# Redesigning a minibinder for 4-carboxymuconolactone decarboxylase

The target was 4-carboxymuconolactone decarboxylase from Pseudomonadota.

Target sequence: MKDAMERGLAVFEQLRGAERARNMADSMTDGKFGASMAALSIDFVFGSVWAREGLDRRARSLVTLGILIALRQRDELKNHVRIALTNGLSMGEIEEVMIQASVYAGFPAAHTASNAAAEVLEALEIERGSAVNGR

Starting binder: SMSEEEEEELKKEIRRLFRKAMKVLERAGESGSLSEEQISAFEKLIENAAKQPDGEEKKEKLKQILVEIFEEMENSNMI

The predicted pose of the binder on its target:
Amino acid sequence: MKDAMERGLAVFEQLRGAERARNMADSMTDGKFGASMAALSIDFVFGSVWAREGLDRRARSLVTLGILIALRQRDELKNHVRIALTNGLSMGEIEEVMIQASVYAGFPAAHTASNAAAEVLEALEIERGSAVNGR
Amino acid sequence: SMSEEEEEELKKEIRRLFRKAMKVLERAGESGSLSEEQISAFEKLIENAAKQPDGEEKKEKLKQILVEIFEEMENSNMI
Repeated sequence: MKDAMERGLAVFEQLRGAERARNMADSMTDGKFGASMAALSIDFVFGSVWAREGLDRRARSLVTLGILIALRQRDELKNHVRIALTNGLSMGEIEEVMIQASVYAGFPAAHTASNAAAEVLEALEIERGSAVNGR
Repeated sequence: SMSEEEEEELKKEIRRLFRKAMKVLERAGESGSLSEEQISAFEKLIENAAKQPDGEEKKEKLKQILVEIFEEMENSNMI
């Protein structure tokens, strides 16, 4: 059985990628301002909440997206659109979350979220175009 | 070598990438996802790339700068 810190780094890597996981692991122990919050993020958010088996990762992403739309947390929403795609949601399913949220969080919040998701899609196209063209 | 149509399309794409990069930096400044120092550094990179002749190399450099901006903005997200 792994402790929450080890589990959290593994989950973080699965959601955000190996390079960011290495950077996060380094920042937890670098002694700079923010190191304690980084460690709590890994230990609690990823190791103690995202790692739970009571909801699968797709379902956790659906809940997270809905909350971030309602709170109008644009940058964190963009981060979780990328995570949702990694967890197997399609852009069409992400759009359905925004449609659903328009009823309960309000149409302006859902519209802002739709624009933020479109920005992620454009960024992904630019990122993929650069890698493909470089071959 | 390049037709006038191909050259014009390349210049159009370069202008699009330039505008996109500047807009992304403006939003990053408003949201605080990048520091003023980071924004200034990226602005200098974009300006230096813009001084180069229009061509595939300039287009690819602007794409590369955009990818770096996206990566730095994502680094600010902890959860």

All structures here were modeled, so every effect on binding is a prediction rather than a measurement.

## Round 1

The opening swaps were Lys63Gln and Gln64Glu, in the binder's third helix. Lys63 had grazed target Ile126 and Gly129, while Gln64 had no lasting contact.

The predicted interaction with the target benefited, and both swaps were kept. Gln63 hydrogen-bonded to target Asn133, Glu64 brushed Ser130, and the binder's Glu60 settled against Asn133. Glutamine and asparagine amides pair readily, which may explain the gain.

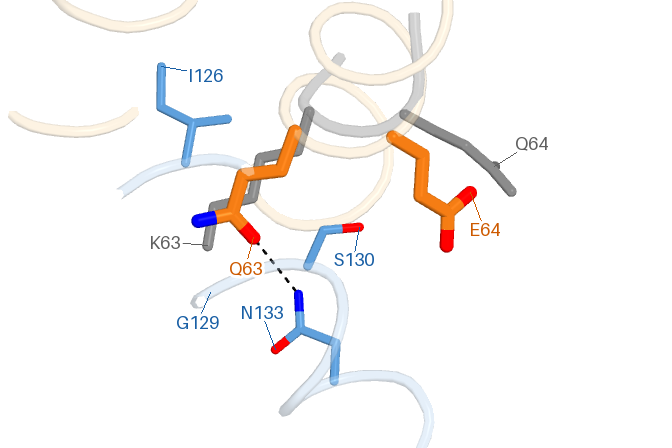
Lys63Gln and Gln64Glu near target Ile126, Gly129, Ser130 and Asn133, with old side chains gray, new ones orange and target residues blue. Only one of the repeated predictions is pictured each time, with dashes for its possible hydrogen bonds; a bond that most other predictions lack is treated as absent in the text.

## Round 2

Lys20Ile and Lys23Arg changed the first helix. Lys20 had rested against target Glu122 in a salt bridge, and Lys23 had no steady partner.

The complex was predicted to be tighter than with the best design so far, so both swaps stayed. Arg23 took over the bridge to target Glu122, while Ile20 lay against Glu122 and Ile126. The pair probably added hydrophobic contact without giving up the charge pairing.

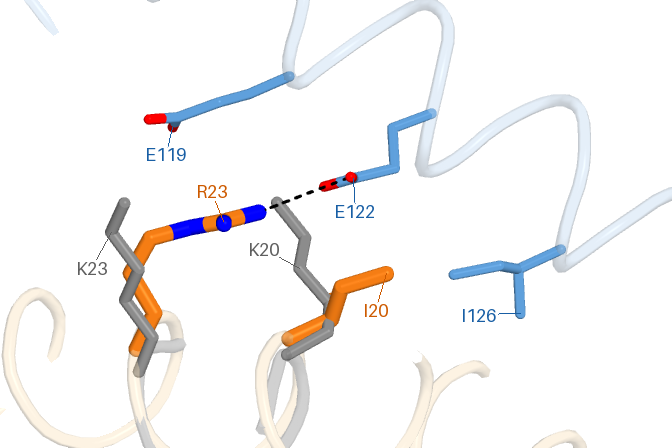
Lys20Ile and Lys23Arg with target Glu119, Glu122 and Ile126.

## Round 3

This round combined Arg23Tyr, Phe70Asp, Glu71Gln and Met78Ile. Arg23 had bridged to target Glu122, Phe70 had covered Ala123, Ile126 and Glu127, and Glu71 had sat near the like-charged Glu19. In the binder's tail, Met78 had contacted target Met24, Met37 and Ala38, with a backbone hydrogen bond to Ser41.

The variant showed a large loss in predicted affinity and was dropped. It could not be placed reliably on the target. Removing a salt bridge and putting a charge on a hydrophobic patch were both plausible causes.

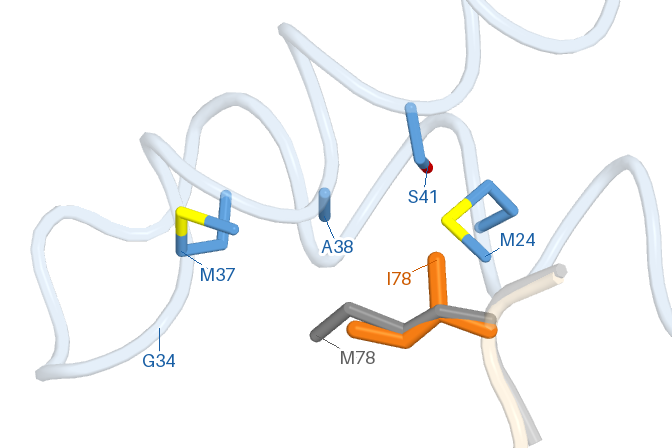
Met78Ile with target Met24, Gly34, Met37, Ala38 and Ser41.

## Round 4

Phe70Leu, Glu71Asp and Glu74Asp each shrank a third-helix side chain. Phe70 had spanned target Ala123, Ile126 and Glu127, Glu71 had neighbored Glu19, and Glu74 had formed salt bridges with Arg16 and Arg82 while touching Arg20.

With these in place, the target was predicted to be engaged far worse, and none was kept. Leu70 reached only target Ala123. Asp74 paired with Arg16 and Arg20 but lost Arg82, and Asp71 bridged to Arg20 while sitting near the acidic Glu19 and Glu127. Despite some new contacts elsewhere, the shorter side chains seemed to lack the necessary reach.

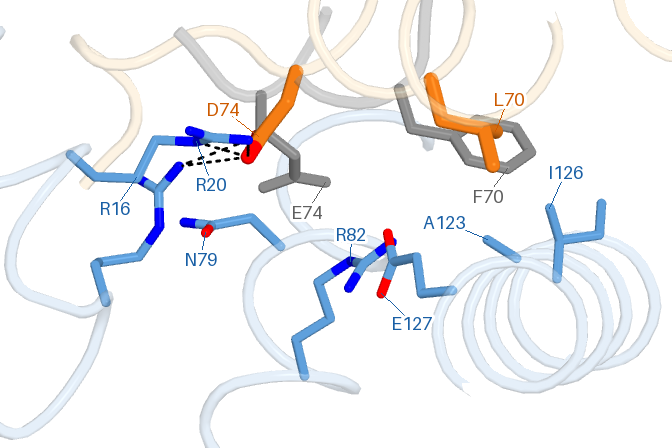
Glu74Asp and Phe70Leu with target Arg16, Arg20, Arg82, Ala123, Ile126 and Glu127.

## Round 5

Val67Trp and Glu71Tyr put aromatic rings on the third helix. Val67 had leaned on target Glu127, and Glu71's only notable neighbor was Glu19.

Set against the best design so far, this was predicted to be a much weaker binder and was discarded. No dependable binding geometry emerged. The rings may have crowded the helix off the target, but there were no contacts to check that against.

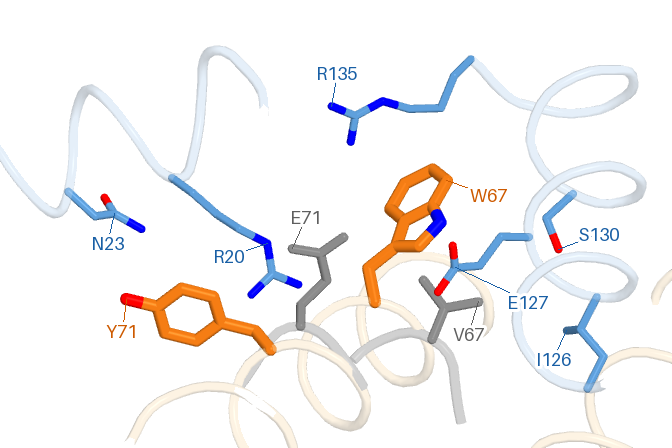
Val67Trp and Glu71Tyr with target Arg20, Asn23, Ile126, Glu127, Ser130 and Arg135.

## Round 6

Next came Glu71Val and Ile79Thr. Glu71 had been close to target Glu19, and Ile79, the binder's last residue, had touched Val45 and bonded to His80 through a backbone hydrogen bond.

The predicted interaction suffered badly, and the swaps were set aside. The variant's placement was again uncertain. Threonine offers target Val45 less hydrophobic surface, and valine favors helices less than glutamate does, so either could have contributed.

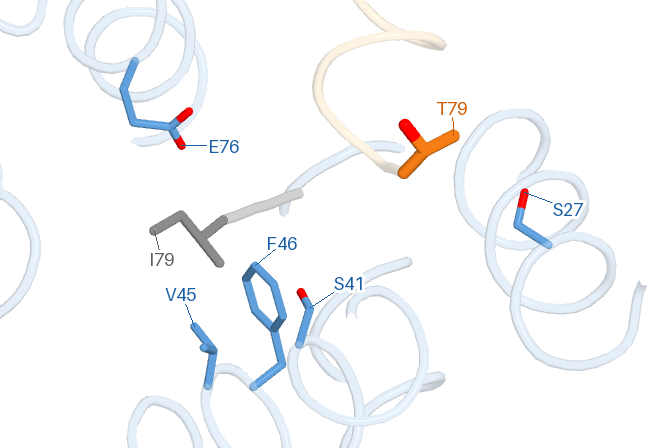
Ile79Thr, with the variant laid onto the earlier design's pose, beside target Ser27, Ser41, Val45, Phe46 and Glu76.

## Round 7

The swaps were Val24Glu, Phe70Tyr, Asn77Val and Met78Leu. Val24 had no stable contact, and Phe70 had covered target Ala123, Ile126 and Glu127. Asn77 had touched target Asn79 with a backbone hydrogen bond to Arg16, while Met78 had nestled among Met24, Met37 and Ala38, bonding to Ser41.

The modeled complex was likely tighter, and all four swaps were carried forward. Glu24 formed a salt bridge with target Lys78, despite lying near Glu119 and Glu122, and Tyr70 preserved the ring's contacts. Val77 added packing against target Asp75 and Glu76. Leu78 filled the methionine's pocket, and both it and Ile79 made backbone hydrogen bonds to target Glu76. A snugger tail and the new charge pair probably helped, though their shares could not be separated.

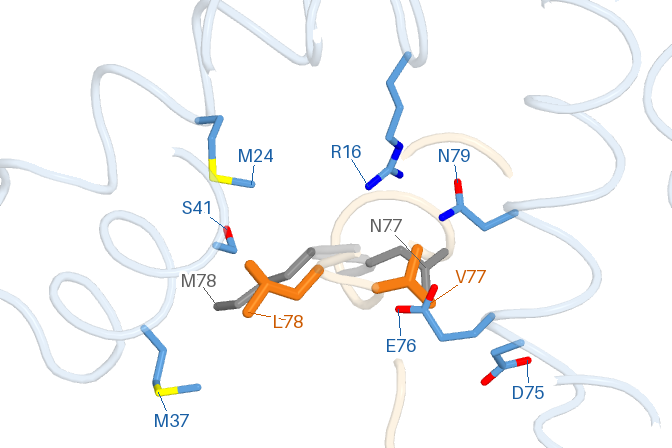
Met78Leu and Asn77Val with target Arg16, Met24, Met37, Ser41, Asp75, Glu76 and Asn79.

## Round 8

Ile20Thr, Tyr70Asp, Glu71Lys and Ile79Tyr came together. Ile20 and Tyr70 had shared target Ile126, also touching Glu122 and Ala123 respectively, and Tyr70 had reached Glu127. Glu71 had sat near target Glu19, and Ile79 against Val45.

Predicted affinity fell sharply, so the variant was dropped. Thr20 only skimmed target Glu122, and Asp70 bridged to Lys78 and Arg82 but abandoned Ile126. Lys71 made a backbone hydrogen bond with target Arg20, and Tyr79 left Val45 for Glu76. The new polar contacts apparently could not repay the lost hydrophobic packing.

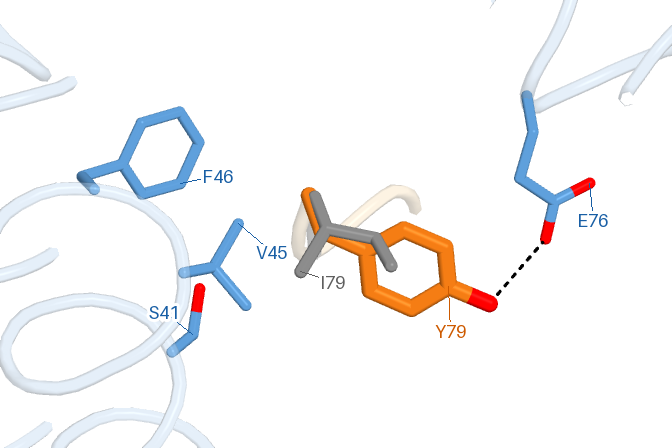
Ile79Tyr with target Ser41, Val45, Phe46 and Glu76.

## Round 9

Arg23Ile and Glu24Asp altered neighbors on the first helix. Arg23 had touched target Glu119 and bridged to Glu122, while Glu24 had paired with Lys78.

With these swaps, modeled engagement of the target was far worse than for the best design so far, which stood. Neither new residue held a contact. Isoleucine has no charge to offer, and aspartate was probably too short to reach the lysine.

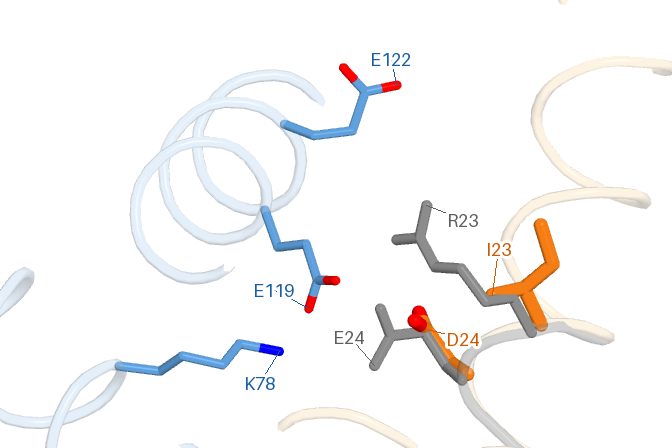
Arg23Ile and Glu24Asp with target Lys78, Glu119 and Glu122.

## Round 10

This round tried Ile20Arg and Leu78Trp. Ile20 had rested on target Glu122 and Ile126, and Leu78 had sat among Met24, Met37, Ala38 and Ser41.

The variant was predicted to be a far weaker binder and was not kept. The new arginine bridged to target Glu122, but both it and the binder's Leu17 were out of contact with Ile126. Trp78 stayed at the pocket but lost target Ser41 and the backbone bond to Glu76. Exposing Ile126 and overfilling the pocket were both possible costs.

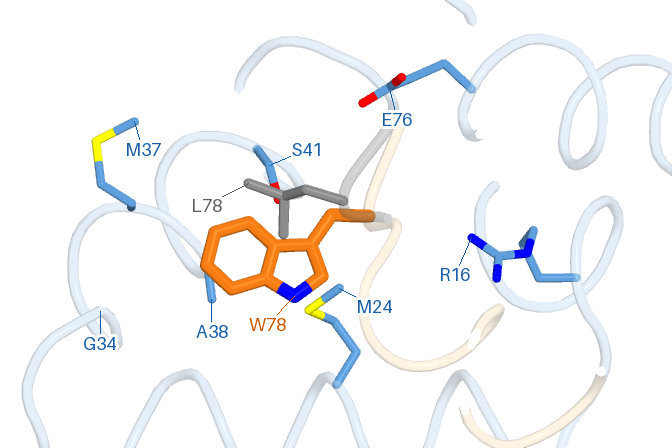
Leu78Trp with target Arg16, Met24, Met37, Ala38, Ser41 and Glu76.

## Round 11

The binder received Arg16Met, Glu64Lys, Val77Pro and Leu78Met. Its Arg16 had bridged to target Glu125, and Glu64 had brushed Ser130. Val77 had lain along target Asp75, Glu76 and Asn79, with Leu78 in the pocket by Met24 and Met37.

The predicted interaction suffered heavily, and the swaps were discarded. Met16 lost the bridge, while Lys64 still grazed target Ser130. Pro77 scarcely reached target Glu76, and Met78 left the pocket to take over Val77's former contacts. Methionine had occupied that pocket in earlier designs, so the rigid proline was the likelier cause of the shift.

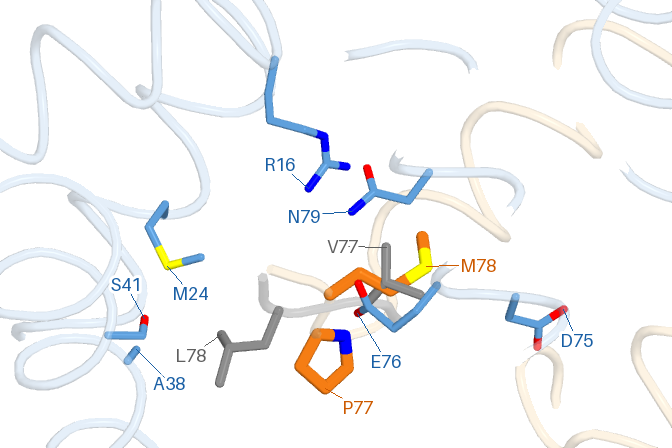
Leu78Met and Val77Pro with target Arg16, Met24, Ala38, Ser41, Asp75, Glu76 and Asn79.

## Round 12

Tyr70Phe and Ile79Phe followed. Tyr70 had covered target Ala123, Ile126 and Glu127, and Ile79 had touched Val45, with backbone hydrogen bonds to Glu76 and His80.

The modeled complex was likely about as tight as with the best design so far, which stayed unchanged. Phe70 kept the same contacts, suggesting that the hydroxyl mattered little. Phe79 reached target Val45 and Phe46, perhaps offsetting the backbone hydrogen bonds lost at positions 78 and 79.

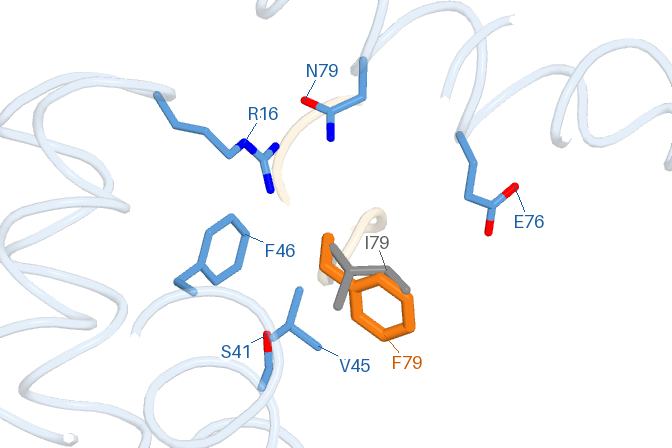
Ile79Phe with target Arg16, Ser41, Val45, Phe46, Glu76 and Asn79.

## Round 13

The swaps were Ile20Tyr, Glu60Leu, Leu66Tyr and Leu78Phe. Ile20 and Leu66 had both met target Ile126, Glu60 had touched Asn133, and Leu78 had filled the tail's pocket.

The variant took a large loss in computed affinity and was dropped. Tyr20 and Leu60 kept their predecessors' contacts, and Tyr66 added target Ala123. However, the binder's Tyr70 lost Ile126 and Glu127, and Phe78 no longer touched target Met37. The added rings may have displaced Tyr70 from its patch.

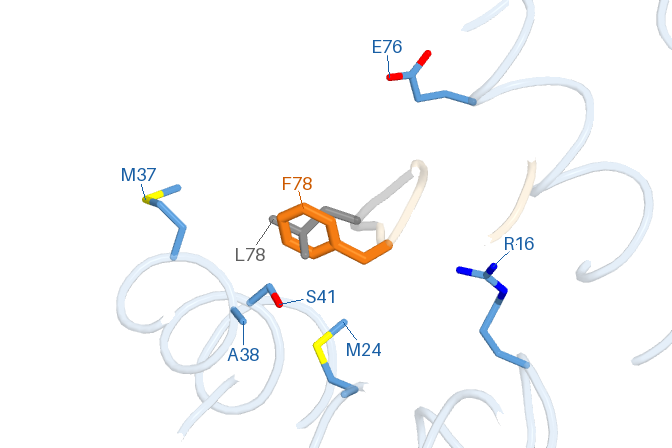
Leu78Phe with target Arg16, Met24, Met37, Ala38, Ser41 and Glu76.

## Round 14

Arg27Glu, Glu64Arg, Glu71Pro and Leu78Arg were combined. Arg27 had bridged to target Glu119 while lying near Arg74. Glu64 had grazed target Ser130, Glu71 had neighbored Glu19, and Leu78 had sat by Met24 and Met37.

With these in place, predicted engagement was far worse, and none was retained. The model gave no trustworthy arrangement of the complex. Reversing a paired charge, putting proline in a helix and charging a hydrophobic anchor could each have done harm.

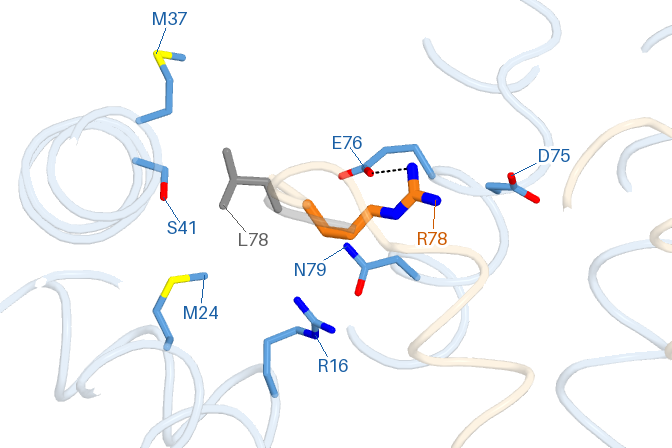
Leu78Arg with target Arg16, Met24, Met37, Ser41, Asp75, Glu76 and Asn79.

## Round 15

Leu17Phe and Gln63Ser changed residues that had both touched target Ile126. Gln63 had also hydrogen-bonded to Asn133.

The variant was predicted to be roughly equivalent to the best design so far and did not replace it. Phe17 kept contact with target Ile126, while Ser63 only grazed Ile126 and Ser130. The binder's Ile20 lost Ile126, and Glu60 lost Asn133. The contacts did not explain why these losses cost so little.

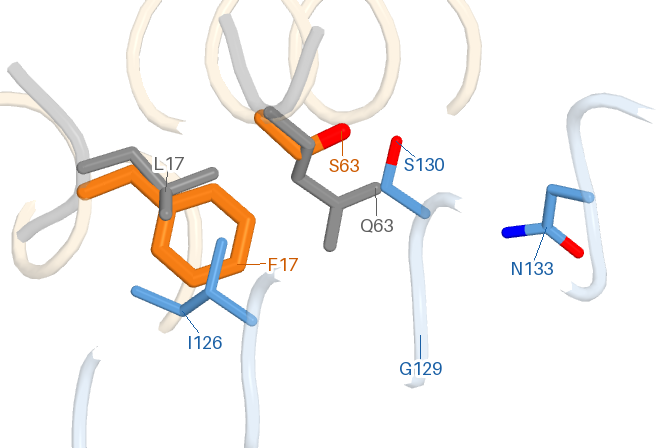
Gln63Ser and Leu17Phe with target Ile126, Gly129, Ser130 and Asn133.

## Round 16

This round made Arg15Glu, Ser33Leu and Glu36Ala. Ser33, in a binder loop, had just brushed target Asp75, while Arg15 and Glu36 had no steady contacts.

The predicted interaction benefited, and all three swaps were kept. Leu33 pressed against target Asp75, while Glu15 and Ala36 remained without partners. The leucine's added surface may have helped, but indirect effects from the other swaps could not be excluded.

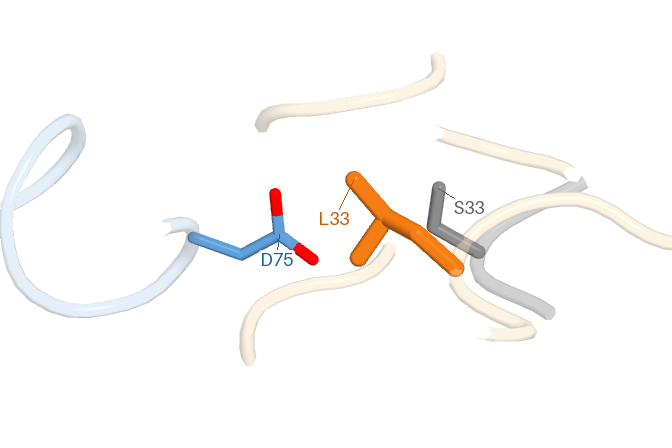
Ser33Leu beside target Asp75.

## The final design

The best design overall combined the swaps from rounds 1, 2, 7 and 16. It was predicted to bind far better than the starting design, with a confidently modeled interface.

Final binder: SMSEEEEEELKKEIERLFRIAMRELERAGESGLLSAEQISAFEKLIENAAKQPDGEEKKEKLQEILVEIYEEMENSVLI

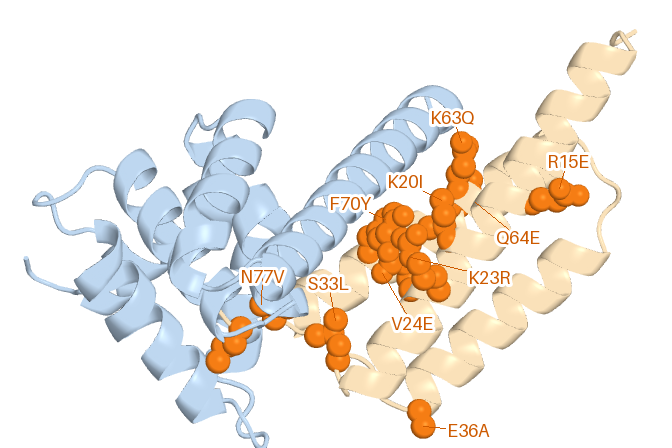
The final complex, with the target pale blue, the binder pale orange and side chains that differ from the start as orange spheres.

## What this target wants

The predictions favored hydrophobic cover around target Ile126, supplied by binder Leu17, Ile20 and Leu66 and by a ring at position 70, either Tyr or Phe. Around that patch they favored long charged side chains: binder Arg16, Arg23 and Arg27 facing target Glu125, Glu122 and Glu119, Glu24 facing target Lys78, and Glu74 facing target Arg20 and Arg82.

In the tail, the favored arrangement had Val77 along target Asp75, Glu76 and Asn79, Leu78 in the pocket by Met24 and Met37, and Ile or Phe at position 79 against Val45 and Phe46.

Because swaps always came in groups, the cautions are inferences. The predictions disfavored variants that shortened or removed salt-bridging side chains, lost the ring at 70, added rings at 20, 66 or 67, put proline at 77, placed an aromatic or charged residue at 78, or made 79 more polar. Every variant that replaced binder Glu71 also fared far worse, which its unfavorable contact with target Glu19 did not explain, so the predictions favored leaving it alone.